# Fitting a nanobody to a DUF424 protein

A glutamine sits on a strand near the end of the target's chain, offering a polar amide between a histidine and a phenylalanine. It belongs to a mixed polar and hydrophobic site on a DUF424 domain-containing protein from Methanosarcinaceae, against which a series of nanobody variants was ranked.

Target sequence: MYLKIYKNGGHVLVAACDKEVLGKALKHGNSVVEINEAFYGEELASEEELQKALEEATTANLFGEKTIKCAIKCGLIDPDSVIVIDCVPHAQAFRV

Starting nanobody: QVQLQESGGGLVQAGGSLRLSCTTSGFTSINSINSWFRQAPGEEREFVGAISNLSGNTDYADSVKGRFTISRDNAKNTFYLQMNSLKTEDTAVYYCAKLVIGQRGPGYGFEYYWGQGTQVTVSS

Structures and outcomes were computed, not measured, with each binding change reflecting how a prediction rated the interface. Every step made swaps in the baseline, the best binder so far. Numbering runs sequentially along each chain, not by an antibody scheme.

## 1. L54D and G109V

With L54D and G109V, predicted binding fell sharply. The binder's L54, in CDR2, had nestled against target V33, I85 and H90, while G109 in CDR3 grazed target Y6 and F39. The variant could not be placed reliably. A charge in that greasy patch was a plausible cause, though the valine may have contributed.

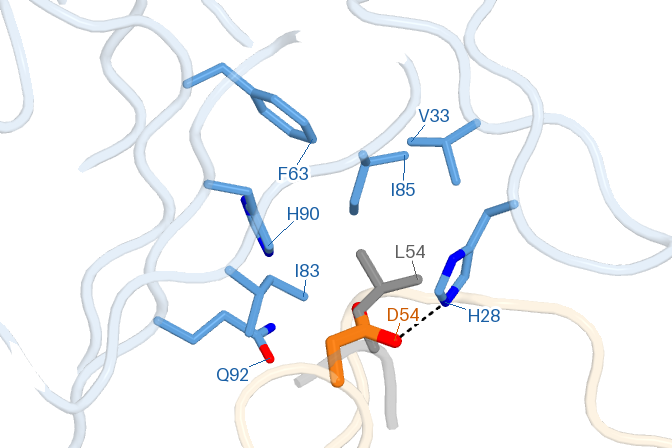
L54D near target V33, I85 and H90, with the old side chain gray, the new one orange and target residues blue. Throughout, dashed lines are the polar contacts of just the one model drawn; the text follows the consensus of the predictions, so the two can differ.

## 2. N31Y

N31Y was likely a setback. The CDR1 asparagine had hydrogen-bonded to target Y40 and N61. Tyrosine instead leaned on target V33, N61 and F63 and made backbone-mediated bonds with E34 and Q92. The binder's I30 and L54 lost contacts, suggesting that the ring disturbed its neighbors.

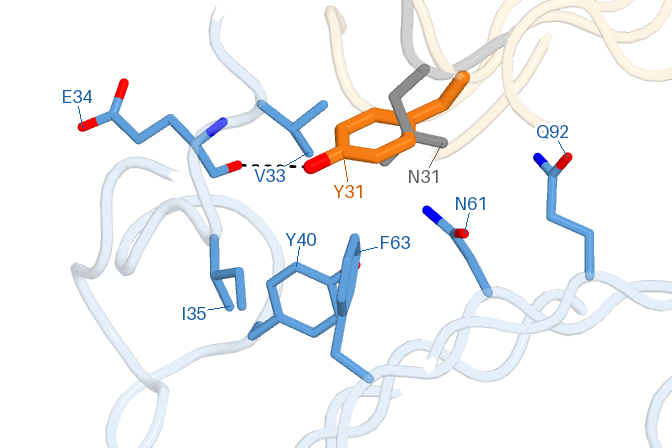
N31Y among target V33, Y40, N61 and F63.

## 3. Y108F and G109K

When Y108F and G109K were introduced, the predicted verdict was improvement, and both entered the baseline. The old CDR3 residues had brushed target Y6, A38 and F39 between them. Neither replacement held a lasting contact, so the contacts left the gain unexplained.

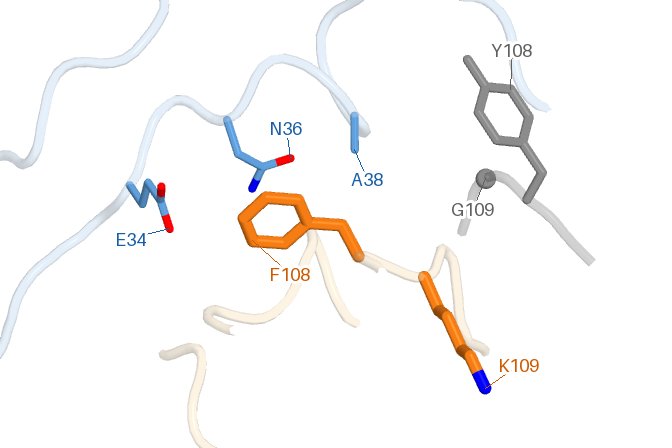
Y108F and G109K near target E34, N36 and A38, with the old binder laid onto the new pose.

## 4. L54I and G102N

Grafting L54I and G102N onto the baseline greatly loosened its modelled grip. Isoleucine kept target V33 and I85 but traded H90 for H28, while the new asparagine bonded to the target's E34 backbone. The salt bridge from binder D59 to target R95 disappeared. Either swap could have upset the fit.

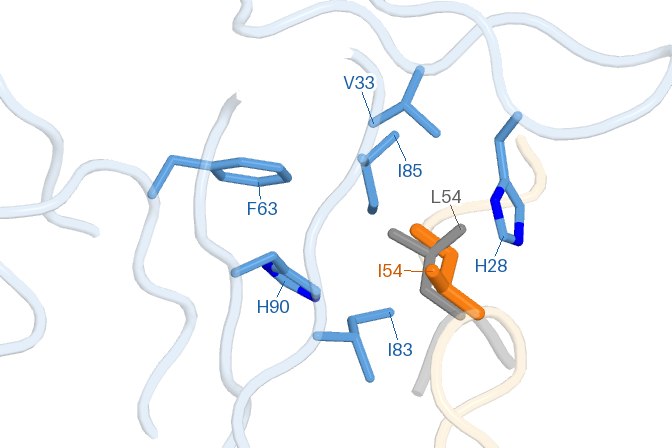
L54I beside target H28, V33, I85 and H90.

## 5. S55L and F110M

The computed verdict on S55L and F110M was much weaker binding. Binder S55 had rested on target I83, and binder F110 on target Y6 and L13. No dependable pose emerged, so crowding at one site could not be separated from losing a ring at the other.

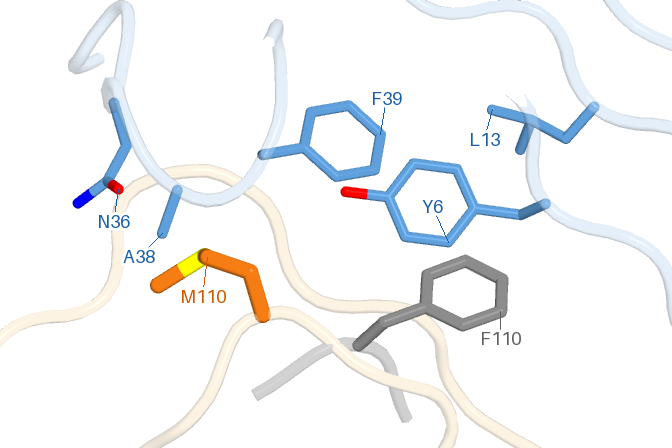
F110M near target Y6, L13 and F39.

## 6. N31F and L54I

In the variant with N31F and L54I, predicted recognition was far poorer than in the baseline. Phenylalanine lay against target V33 and F63 but could not replace the hydrogen bonds to Y40 and N61. Isoleucine reached target H28 and kept I85, while leaving V33 and H90. Both losses may have mattered.

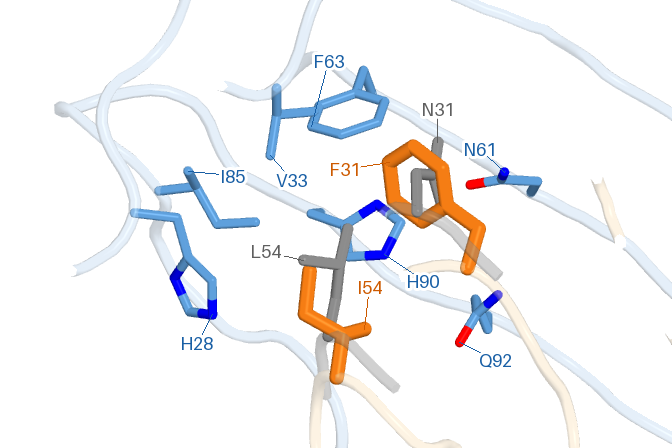
L54I and N31F with target H28, V33, F63 and I85.

## 7. N31F and R104G

With N31F and R104G, predicted binding went down. The binder's R104 had only skimmed target E34, and glycine made no stable contact. Phenylalanine again exchanged the bonds to target Y40 and N61 for packing. The resemblance to N31Y suggested that this spot suited a small amide better than a ring.

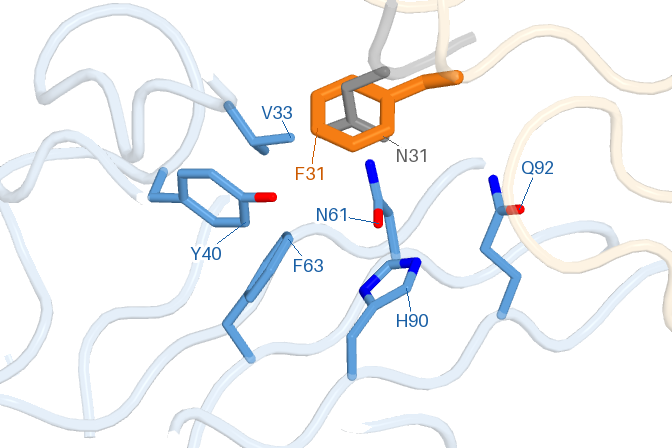
N31F among target V33, Y40, N61 and F63.

## 8. S55G and F108A

Pairing S55G with F108A was likely a major setback. Glycine removed the side chain that had met target I83, while alanine replaced a ring with no regular partner. The resulting pose was uncertain. Extra flexibility in CDR2 was one possible cause, but neither swap was isolated.

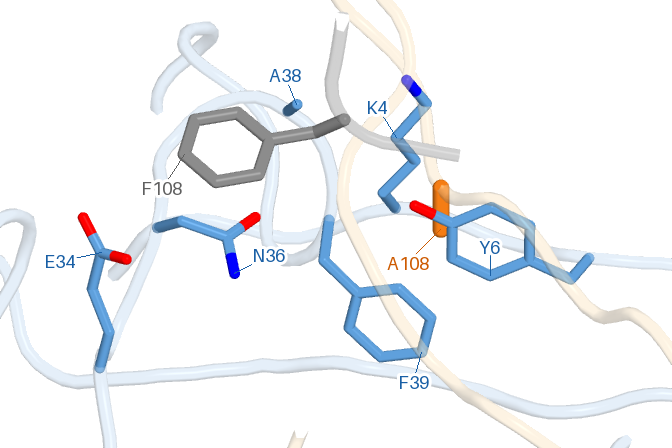
F108A near target Y6, A38 and F39, with the variant laid onto the earlier design's pose.

## 9. I33T and N57I

When I33T and N57I went in, the prediction was severe impairment. Threonine stayed on target F94 and hydrogen-bonded to Q92. Isoleucine, lacking an amide, gave up N57's bond to the target's Q92 backbone and moved from F94 to S81. Binder D59 and Y60 also lost their links to target R95, which probably added to the cost.

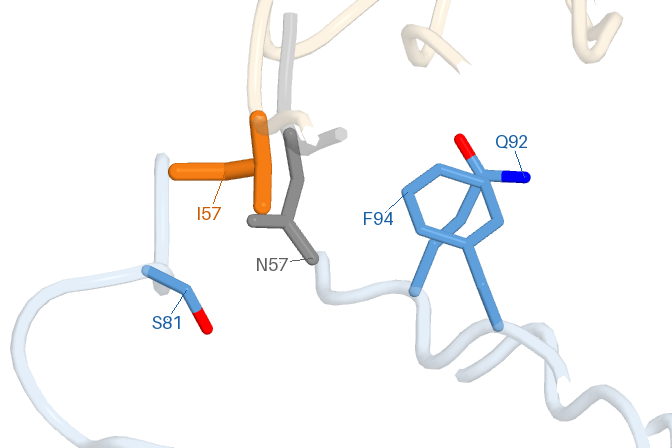
N57I beside target S81, Q92 and F94.

## 10. S55L

Adding S55L alone to the baseline greatly weakened its predicted grip. Serine had fitted against target I83, whereas leucine left no trustworthy pose. The space was probably too tight for a larger side chain, even a hydrophobic one, and this swap could have accounted for step 5 by itself.

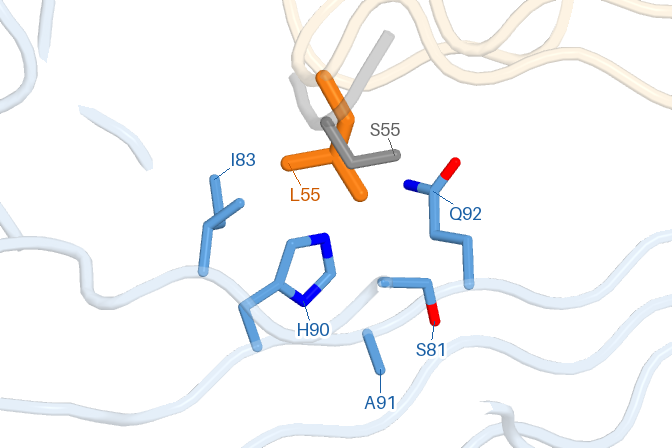
S55L near target S81, I83 and H90.

## 11. S52I and F108H

The verdict on S52I and F108H was sharply reduced binding in the prediction. Isoleucine kept serine's contact with target Q92 and added F94, while histidine only grazed target Y6. However, binder N57 let go of target Q92 and F94, and binder D59 lost its salt bridge. Local packing may have come at the neighbors' expense.

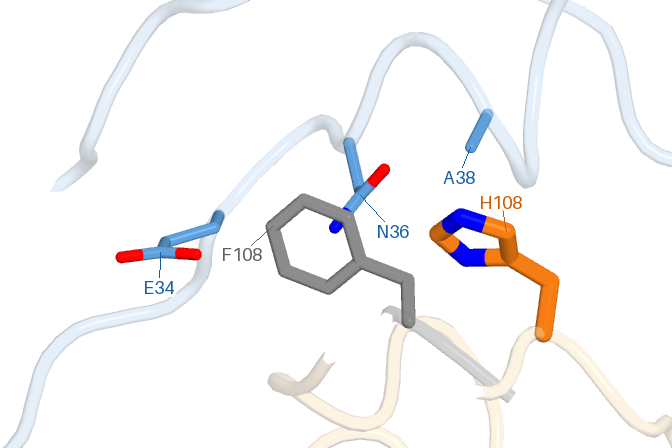
F108H near target E34, N36 and A38.

## 12. T58D and G102A

In the variant carrying T58D and G102A, modelled recognition was far below the baseline's. Binder position 58 still only brushed target F94, and alanine lost glycine's faint contact with target N36 and F39. The damage may have been indirect, since hydrogen bonds vanished from binder N31 to target Y40 and from binder Y60 to target R95.

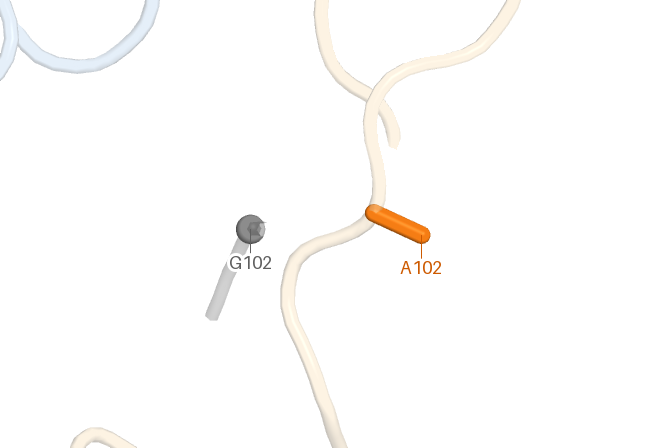
G102A with the old binder laid onto the new pose and no target residue close enough to draw.

## 13. F108G

With F108G, predicted binding stayed about level, and the baseline kept its phenylalanine. That ring had held no consistent contact, and glycine merely skimmed target Y6. Phenylalanine apparently contributed little here, which made S55G the likelier culprit in step 8.

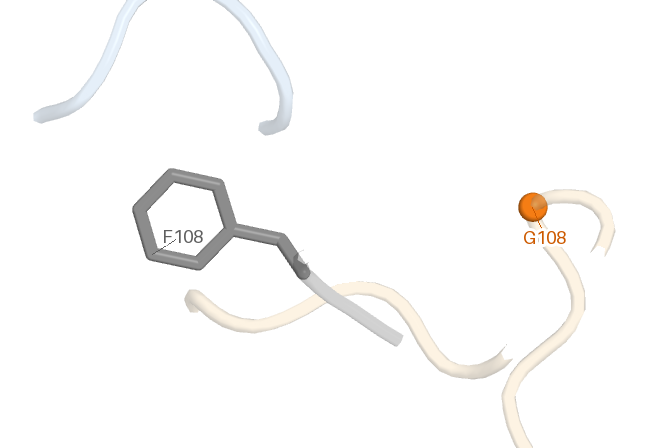
F108G with the old binder laid onto the new pose and no target residue within drawing range.

## 14. L54A and R104M

Combining L54A and R104M was likely a large setback. Leucine had spanned target V33, I85 and H90, whereas arginine had hardly reached target E34. The variant had no reliable placement. An underfilled hydrophobic patch seemed the simplest reading, although the methionine could not be cleared of blame.

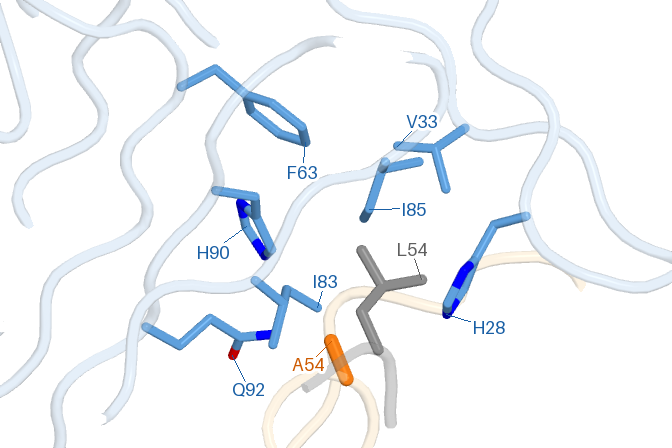
L54A facing target V33, I85 and H90.

## 15. S52D and N57F

Once S52D and N57F were introduced, the expected result was impaired binding. Aspartate hydrogen-bonded to target Q92 and touched F94. Phenylalanine abandoned N57's contacts with those residues for target D78, D80 and S81, a polar stretch that probably suited it poorly. The salt bridge to target R95 broke again.

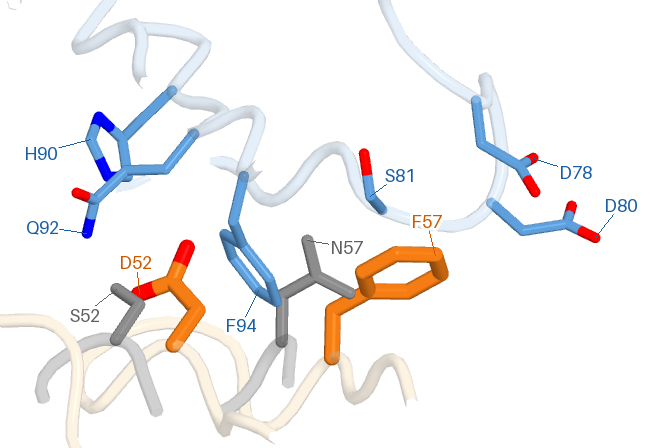
N57F and S52D with target D78, D80, S81, Q92 and F94.

## 16. F108Y

Grafting F108Y onto the baseline improved its predicted grip, and the swap was kept. The restored tyrosine settled against target F39, where phenylalanine had found no lasting partner. Its hydroxyl may have favored that orientation. Only G109K now differed from the start, so the lysine earned credit for the net gain.

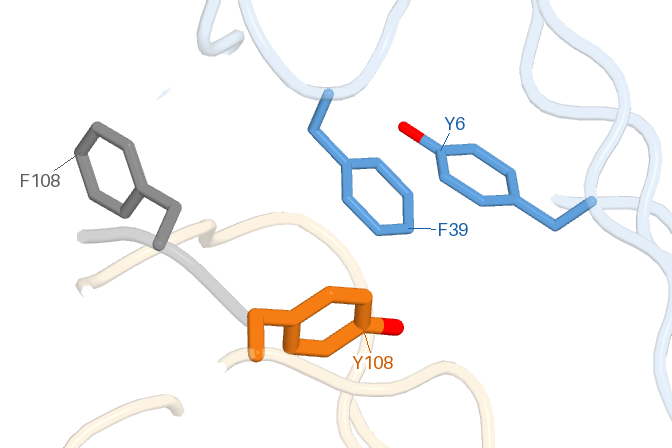
F108Y beside target Y6 and F39, with the old binder laid onto the new pose.

## 17. S52Y and R104V

The modelled verdict on S52Y and R104V was greatly reduced binding. Tyrosine spread from target Q92 onto A93 and F94, but the pose shifted and binder I33 and A50 lost F94, perhaps through crowding. Valine removed a positive charge near target K4, along with the packing that arginine made on target A38 and F39 in this baseline.

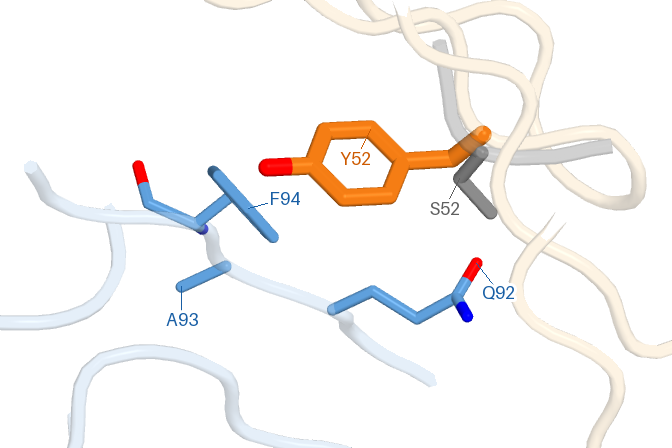
S52Y alongside target Q92, A93 and F94.

## 18. I101Q and R104Y

In the variant with I101Q and R104Y, predicted recognition improved, and both swaps joined the baseline. Glutamine preserved isoleucine's packing on target F39 and N61, reached L13, and added hydrogen bonds to N61 and Q92. Tyrosine bonded to target E34 and removed the like charge near K4. Either could have helped by matching the polar surface better.

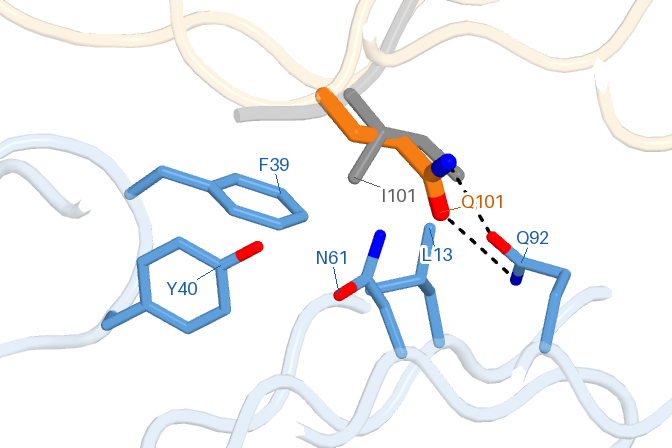
I101Q among target L13, F39, N61 and Q92.

## 19. Q101I and Y112F

With Q101I and Y112F, predicted binding dropped steeply. Isoleucine still touched target L13, F39 and N61, and phenylalanine still touched target H11, but the hydrogen bonds to target N61, Q92 and H11 were gone. Packing alone apparently could not replace them, though each swap's share remained unknown.

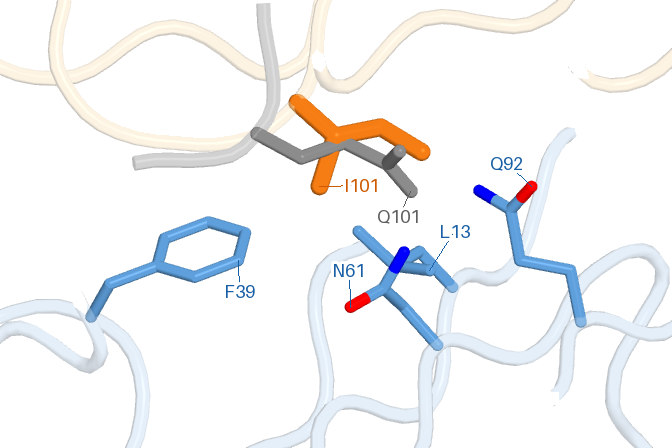
Q101I with target L13, F39, N61 and Q92.

## What this target wants

The best design came from step 18. It carried I101Q, R104Y and G109K, had a confidently predicted interface, and ranked far above the start.

Final nanobody: QVQLQESGGGLVQAGGSLRLSCTTSGFTSINSINSWFRQAPGEEREFVGAISNLSGNTDYADSVKGRFTISRDNAKNTFYLQMNSLKTEDTAVYYCAKLVQGQYGPGYKFEYYWGQGTQVTVSS

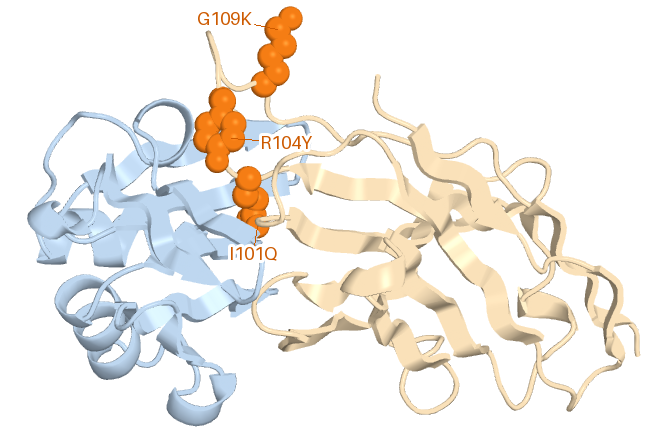
The final complex, with the target pale blue, the binder pale orange and side chains that differ from the start as orange spheres.

The predictions favor hydrophobic packing interleaved with well-placed polar groups. Binder L54 covers target V33, I85 and H90, with binder I30 sharing V33, while binder I33 and A50 rest on target F94. Small serines suit binder positions 52 and 55. Amides are favored at 31, facing target Y40 and N61, at 57, facing the target's Q92 backbone, and at 101, bridging target N61 and Q92. Binder D59 supplies an acid for target R95.

Elsewhere in CDR3, the favored design has tyrosines at 104, 108 and 112 for target E34, F39 and H11, phenylalanine at 110 across target Y6 and L13, and lysine at 109 for reasons the contacts did not reveal.

The predictions argue against rings at binder position 31, bulk at 52 or 55, replacing the leucine at 54, and trading hydrogen bonds for plain packing. Many of these preferences rest on paired swaps. The firmest are asparagine over tyrosine at 31, serine over leucine at 55, tyrosine over phenylalanine at 108 and lysine over glycine at 109.